Maturing a minibinder against a BON domain-containing protein, one replacement at a time

The target is a BON domain-containing protein from unclassified Streptomyces; the sequence shown may be one domain of it.

Target sequence: MAQGGTDEEIRRQVTDEVLVGALGLSCEAVTVFVRDGVVTLKGRLERRSDIPPAIRSAWRVEGAVGVVNGLTFDVDDCRQDEPRPVGRPVHGPLA

Starting binder, a minibinder of 69 residues: SRIIVILTLRARVKSKADYYRKARRLGDILFKELELYEKDYIIYEVSIAPSVKDGLLIYRMIMKMIKKN

Here is the predicted structure of the unmutated complex.
């Protein structure tokens, strides 16, 4: 079916875009699935902050109509920790 | 202080070709909206996907973000 051939081309191009997008991914770090133009990215990245660039790289591929995040990470570099204790907050915890 | 923002757009679709064209256009609109959030927030997760029921395309972007200092 022409749709299946289109999905495979999208898959290949997304794979290239994610690798080239300077995420420093070794082969096999990200698996790309495509169905009806919807791309799903799965795998493990070094940092949580690597996820949005991967999603954006997949979106740049012609024919993609969705990008679903199935990625996980080793280090959460986007966590906003509570402020270091210099006094106590009087109005509730921060994330 | 982590925030989840869900942006939704809707469009009628007349055919399979119309669906792909509109889904792509709506996604581009949502990524432009995401750029507005990036002025004040660090966006650490993004997913964007269409769904279609009874000729209605519902296009949703889910963003997870944290406010910049």
């Amino acid at each position: 079916m022409a749709q299946g051939g289109t999905d495979e081309e999208i898959r290949r191009q997304v794979t290239d875009e994610v690798l080239v997008g300077a995420l420093g991914l070794s082969c096999e770090a990200v698996t790309v699935f495509v169905r009806d133009g919807v791309v799903t990215l799965k795998g493990r990245l070094e940092r949580r902050s690597d996820i949005p660039p991967a999603i954006r790289s997949a979106w740049r591929v012609e024919g993609a109509v969705g990008v679903v995040n199935g990625l996980t990470f080793d280090v959460d570099d986007c966590r906003q920790d509570e402020p270091r204790p210099v006094g106590r907050p009087v109005h509730g915890p921060l994330a | 202080s982590r925030i989840i923002v869900i942006l939704t757009l809707r469009a009628r679709v007349k055919s399979k070709a119309d669906y792909y064209r509109k889904a792509r256009r709506l996604g581009d609109i949502l990524f432009k909206e995401l750029e507005l959030y990036e002025k004040d927030y660090i966006i650490y997760e993004v997913s964007i996907a269409p769904s279609v029921k009874d000729g209605l395309l519902i296009y949703r972007m889910i963003m997870k973000m944290i406010k910049k200092n």

Every structure here is a computer model, and every effect on binding is a computational judgment drawn from how a structure prediction model rated the interface, not a measurement.

Round 1. The first replacement was V to L at position 46, in the binder's strand 2. V46 packed against I55 on a target helix. The replacement yielded a binder predicted to grip the target much less firmly than the starting design, so V46 stayed. The model gave no reliable placement for L46, so its contacts cannot be read. Both side chains are nonpolar, so the larger size of L may be what this spot could not accommodate.

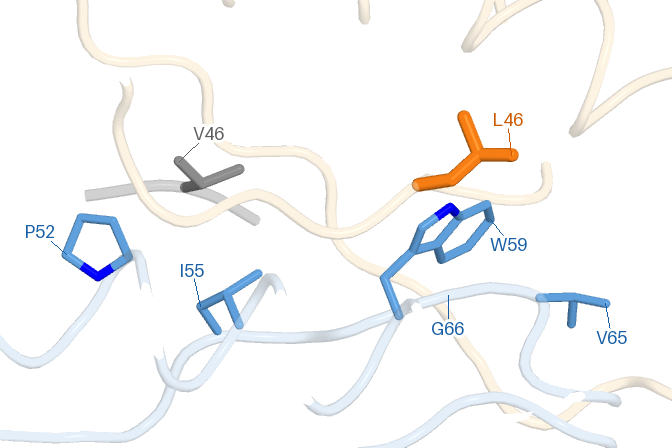
V to L at position 46, with the old side chain in gray, the new one in orange and the target's P52, I55, W59, V65 and G66 in blue. In every panel, a dashed line is a polar contact in that particular model; the text counts only contacts that most of the models share.

Round 2. Next came E to F at position 45, also in strand 2. E45 formed a salt bridge with the target's helical R48. The change was predicted to hurt binding badly, and E45 was kept. F45 had no dependable modelled position. A likely reason is charge: F carries none, so it cannot pair with R48 as E did.

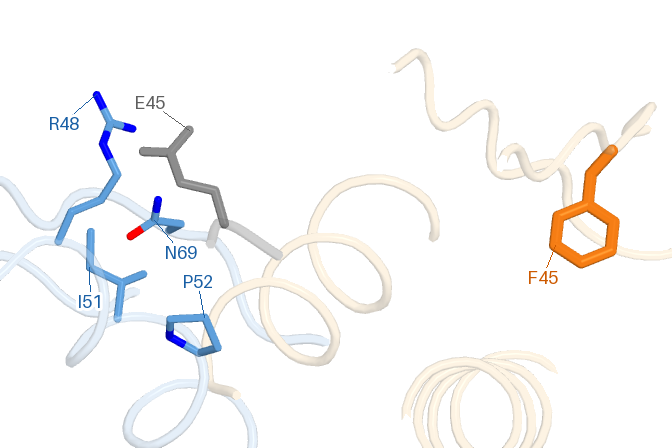
E to F at position 45, shown with the target's R48, I51, P52 and N69.

Round 3. The replacement was F to Y at position 31, in the binder's helix 1. F31 lay against W59, an aromatic residue on a target helix. After the swap, the binder was predicted to hold on to the target more loosely than the best design so far, and F31 remained. The pose of Y31 was too uncertain to interpret. Y is still aromatic but adds a polar hydroxyl, which may suit this nonpolar contact less well.

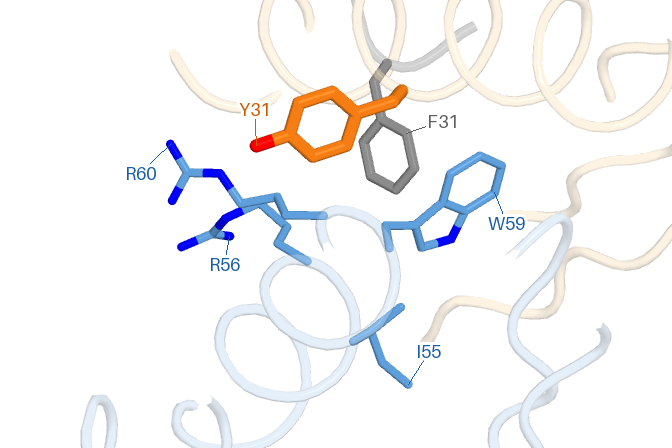
F to Y at position 31, shown with the target's I55, R56, W59 and R60.

Round 4. Position 31 was tried again, this time F to L, with the same starting contact between F31 and the target's W59. The replacement was predicted to be unfavorable for binding, so F31 stayed once more. No trustworthy contacts emerged for L31. L is nonpolar but not aromatic, so it may be a poorer partner for W59.

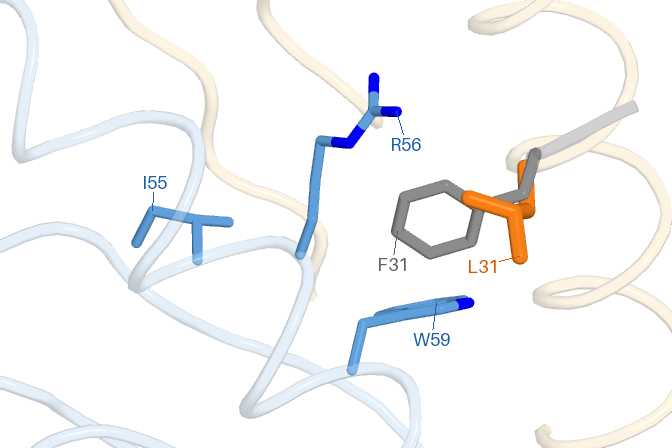
F to L at position 31, shown with the target's I55, R56 and W59.

Round 5. R to F at position 24 came next, in helix 1. The side chain of R24 hydrogen-bonded to the target's backbone at W59 and A64, and also packed against the W59 side chain. Relative to the best design so far, the replacement was predicted to make the interaction weaker, and R24 was retained. F24 could not be placed with confidence. F might still pack on an aromatic neighbor, but its side chain cannot form hydrogen bonds, which probably cost the design.

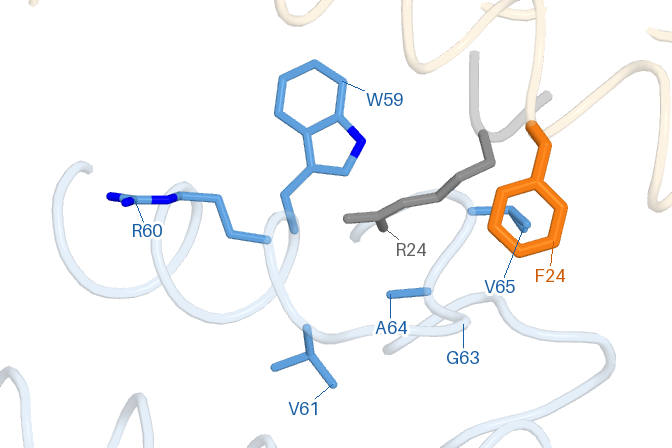
R to F at position 24, shown with the target's W59, R60, V61, G63, A64 and V65.

Round 6. The replacement was I to V at position 48, in strand 2. I48 packed on G66 and V67 of a target strand, and its backbone hydrogen-bonded with the backbone of V67. The swap appeared, by prediction, to improve binding to the target by a large margin, so V48 was carried forward. V48 kept all those contacts and also packed against the target's W59. That added nonpolar contact is a plausible source of the gain.

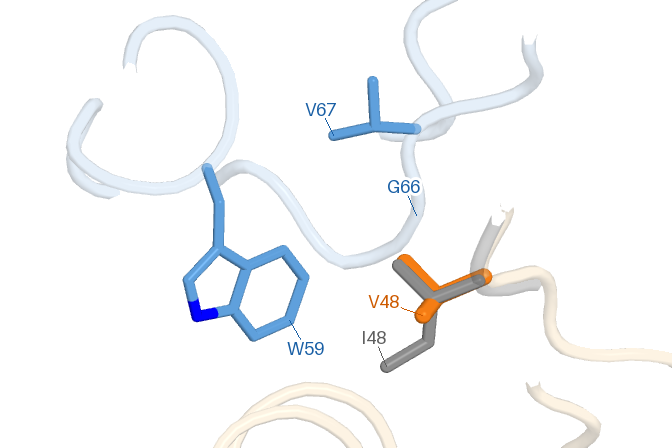
I to V at position 48, shown with the target's W59, G66 and V67.

Round 7. V to L at position 46 was tried again, now alongside V48. V46 still packed on the target's I55. The replacement yielded a binder predicted to grip the target far less firmly than the best design so far, and V46 stayed. L46 again lacked a believable placement. As before, the extra size of L is the simplest suspect.

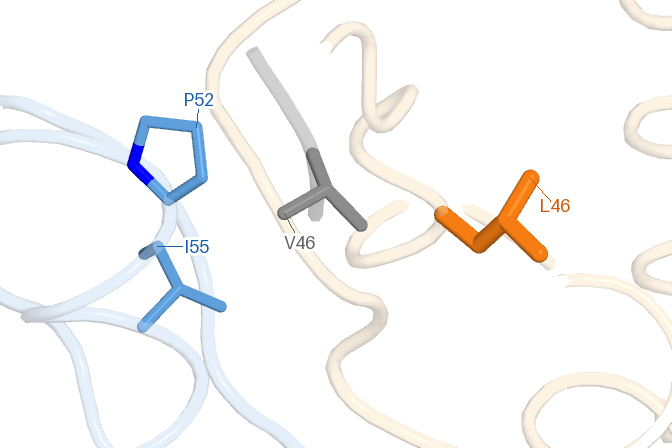
V to L at position 46 in the design carrying V48, shown with the target's P52 and I55.

Round 8. The replacement was A to E at position 17, in helix 1. A17 made no lasting contact with the target. The change was nevertheless predicted to hurt binding severely, and A17 was kept. The model did not settle on a pose for E17, and the contacts do not explain the loss.

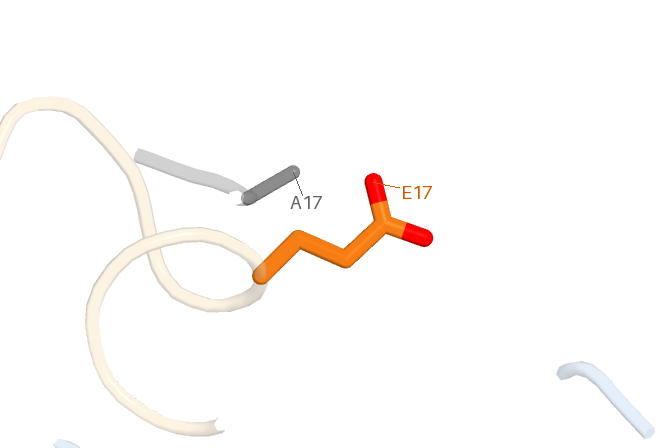
A to E at position 17, where no target residue is close enough to be drawn.

Round 9. A to K at position 23 followed, in helix 1. A23 packed against V65, in a target loop. After this replacement, the binder was predicted to hold on to the target much more loosely than the best design so far, so A23 stayed. The position of K23 was unresolved. K is long and positively charged, a doubtful substitute for a small nonpolar residue facing V65.

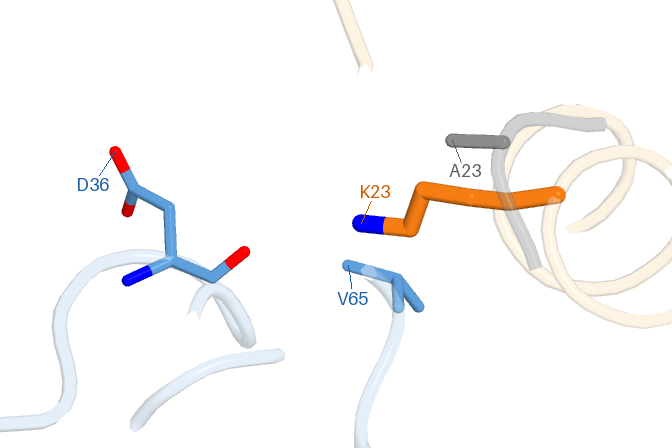
A to K at position 23, shown with the target's D36 and V65.

Round 10. The replacement was E to A at position 38, in helix 1. E38 formed a salt bridge with the target's helical R56. Losing that side chain was predicted to be strongly unfavorable for binding, and E38 was retained. A38 gave no interpretable contacts. Being uncharged, A cannot pair with R56, which likely accounts for at least part of the drop.

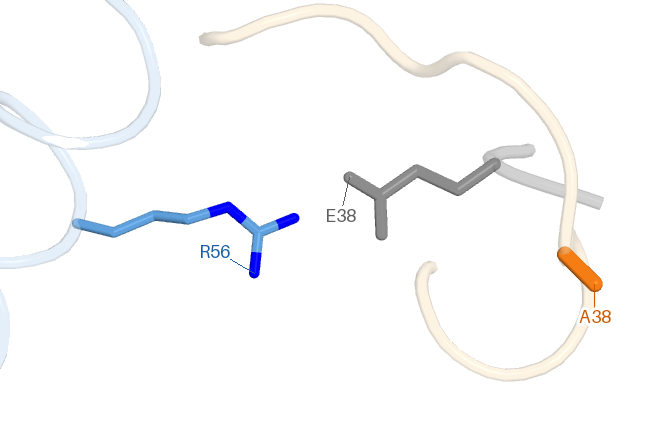
E to A at position 38, shown with the target's R56.

Round 11. S to L at position 47 was next, in strand 2. The side chain of S47 hydrogen-bonded to the backbone of N69 on a target strand. Relative to the best design so far, the replacement was predicted to make the interaction much weaker, and S47 remained. The modelled placement of L47 was not reliable. L is bulkier and its side chain cannot form a hydrogen bond, so either trait could be to blame.

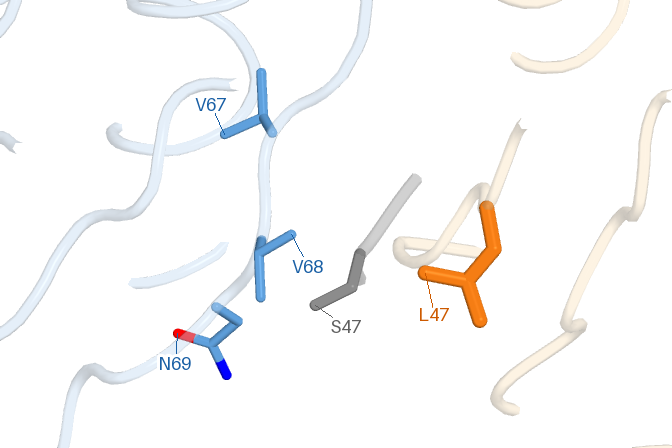
S to L at position 47, shown with the target's V67, V68 and N69.

Round 12. The replacement was I to E at position 42, in strand 2. I42 had no steady contact with the target. The swap appeared, by prediction, to impair binding, so I42 stayed. E42 made only a faint contact with C78, in a target loop. That contact is too slight to explain the result.

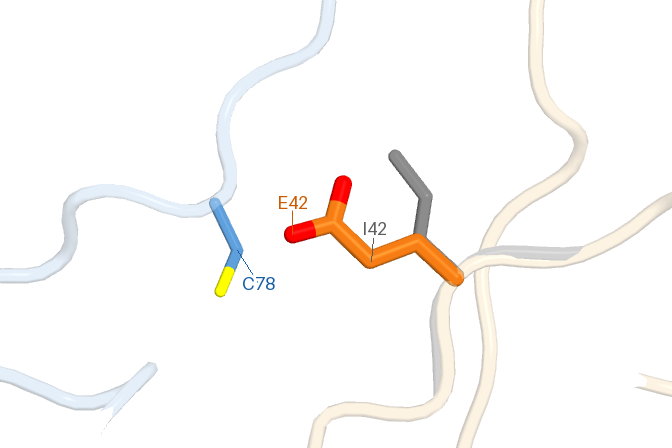
I to E at position 42, shown with the target's C78.

Round 13. Position 48 was revisited with V to W. V48 packed on the target's W59, G66 and V67, and shared a backbone-to-backbone hydrogen bond with V67. The replacement yielded a binder predicted to grip the target about as firmly as the best design so far; with no gain, V48 was kept. W48 held on to W59, V67 and the backbone bond, gave up G66, and reached the target's I55 and R56. Elsewhere, Y19 gained a hydrogen bond to the backbone of the target's D36 and F31 packed on R56, while Y20 lost V65 and V46 lost I55. These gains and losses may roughly have cancelled.

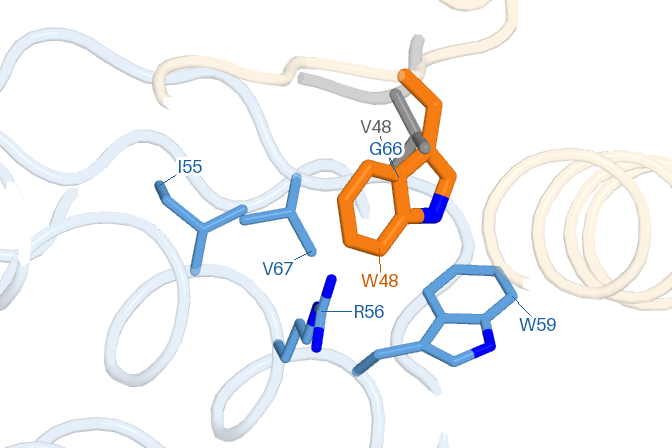
V to W at position 48, shown with the target's I55, R56, W59, G66 and V67.

Round 14. The replacement was L to W at position 34, in helix 1. L34 only grazed the target's R56. The change was predicted to hurt binding greatly, and L34 stayed. W34 itself gained contact, packing on the target's P52, I55 and R56, but V48 lost its packing on W59 and G66. The bulk of W may have disturbed that neighboring contact.

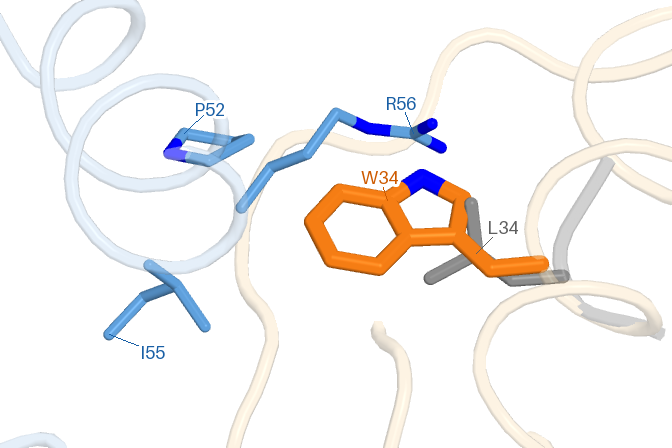
L to W at position 34, shown with the target's P52, I55 and R56.

Round 15. Position 23 returned with A to G. A23 still packed on the target's V65. After the swap, the binder was predicted to hold on to the target far more loosely than the best design so far, so A23 was kept. G23 had no confident placement. G lacks even the small nonpolar side chain of A, leaving nothing to rest on V65.

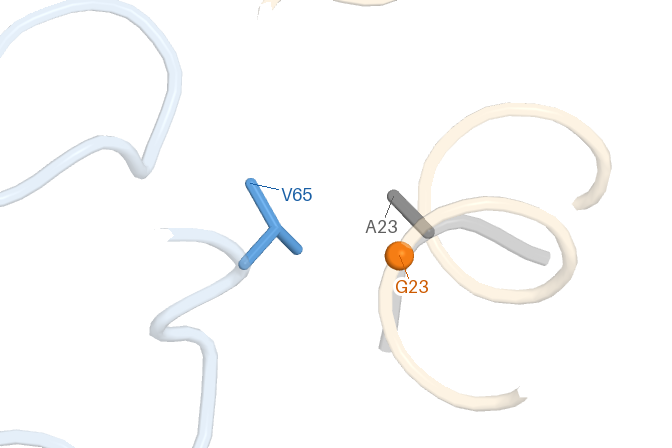
A to G at position 23, shown with the target's V65.

Round 16. V to Q at position 48 was tried, with V48 making the same contacts to the target's W59, G66 and V67. The replacement was predicted to be highly unfavorable for binding, and V48 stayed. Q48 could not be positioned reliably. Q is polar, whereas I, V and W are all largely nonpolar, so polarity is the likely problem.

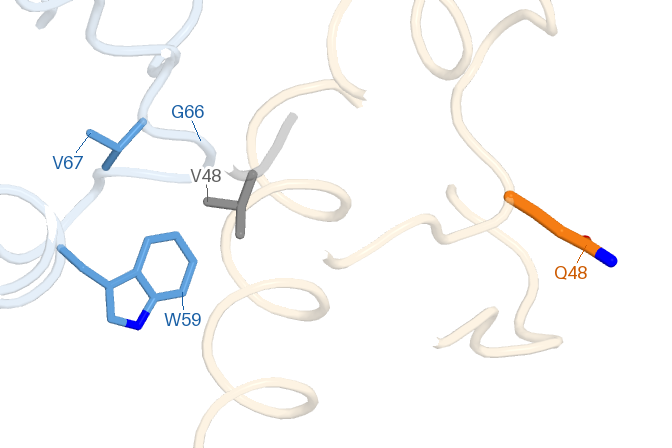
V to Q at position 48, shown with the target's W59, G66 and V67.

Round 17. The replacement was L to I at position 34, where L34 made slight contact with the target's R56. Relative to the best design so far, it was predicted to make the interaction weaker, so L34 remained. I34 touched R56 just as lightly. R24 gained a hydrogen bond to the backbone of the target's V61, and F31 packed on I55 and R56, yet V48 lost its contact with W59. That loss, also seen with W34, may have outweighed the gains.

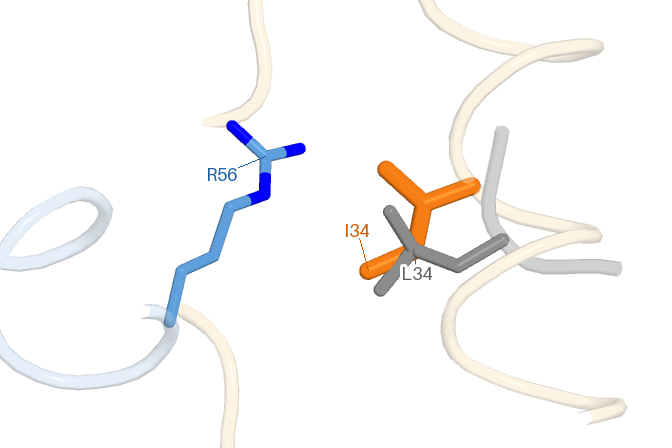
L to I at position 34, shown with the target's R56.

Round 18. I to T at position 66 came next, in strand 3. I66 lightly touched the target's C78, Q80 and D81. The swap appeared, by prediction, to improve binding, and T66 was carried forward. T66 kept only a light touch on C78, so added contact does not explain the gain. T is more polar than I, which may suit this loosely held spot.

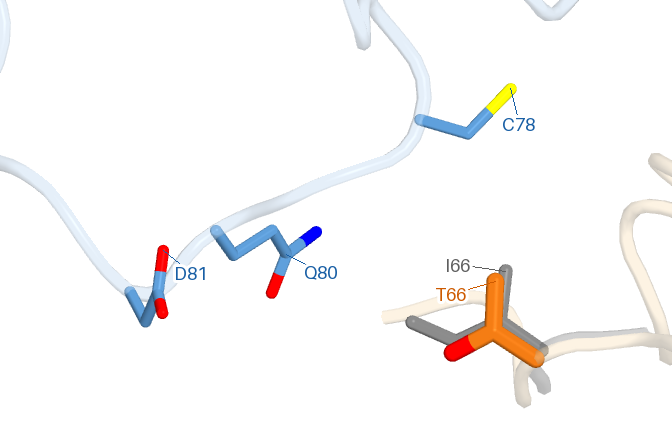
I to T at position 66, shown with the target's C78, Q80 and D81.

Round 19. The replacement was Y to Q at position 59, in strand 3. The side chain of Y59 hydrogen-bonded to the backbone of the target's V65. The replacement yielded a binder predicted to grip the target more firmly than the best design so far, so Q59 was adopted. Q59 made the same hydrogen bond, as its polar side chain allows. The listed contacts do not reveal where the improvement came from.

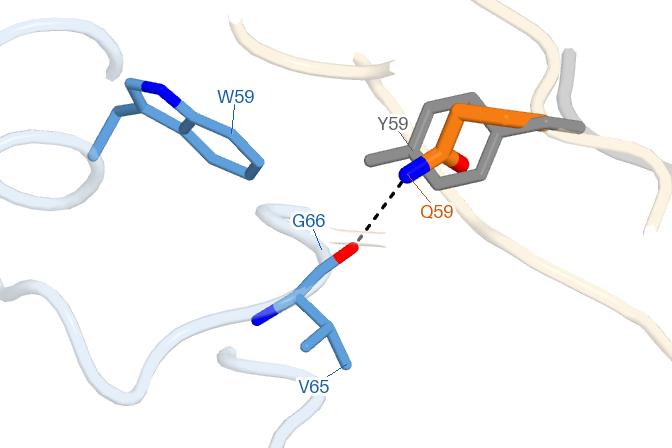
Y to Q at position 59, shown with the target's W59, V65 and G66.

The best design overall was the one from round 19, which carries V48, Q59 and T66 and is predicted to bind far better than the starting design.

Final binder: SRIIVILTLRARVKSKADYYRKARRLGDILFKELELYEKDYIIYEVSVAPSVKDGLLIQRMIMKMTKKN

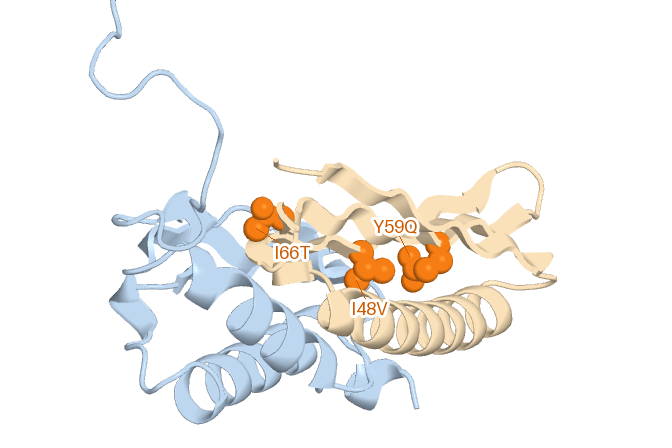
The whole final complex, with the target in pale blue, the binder in pale orange and the side chains that differ from the start as orange spheres.

What this target wants from a binder

The predictions favor a nonpolar center flanked by charge pairs. At position 48, facing the target's W59, G66 and V67, they favor V or W over I, and strongly disfavor Q. Position 46 should stay V beside I55, since L failed twice in the models. Position 31 calls for F against W59, and position 23 for A against V65, where both a long charged side chain and none at all scored poorly.

Around that center, the predictions favor E45 opposite R48, E38 opposite R56, R24 reaching the backbone near W59 and A64, and S47 reaching the backbone of N69. Avoid replacing these with side chains that cannot make the same polar contacts. At position 59, Q can serve in place of Y, and at the lightly held position 66, T is preferred to I.

Contact alone is not a full guide. L34 is best left in place although it hardly meets the target, and E was disfavored at positions 17 and 42 for reasons the contacts do not show. Other modelled contacts, such as the salt bridge between R2 and the target's D76, were never tested by replacement, so their importance remains open.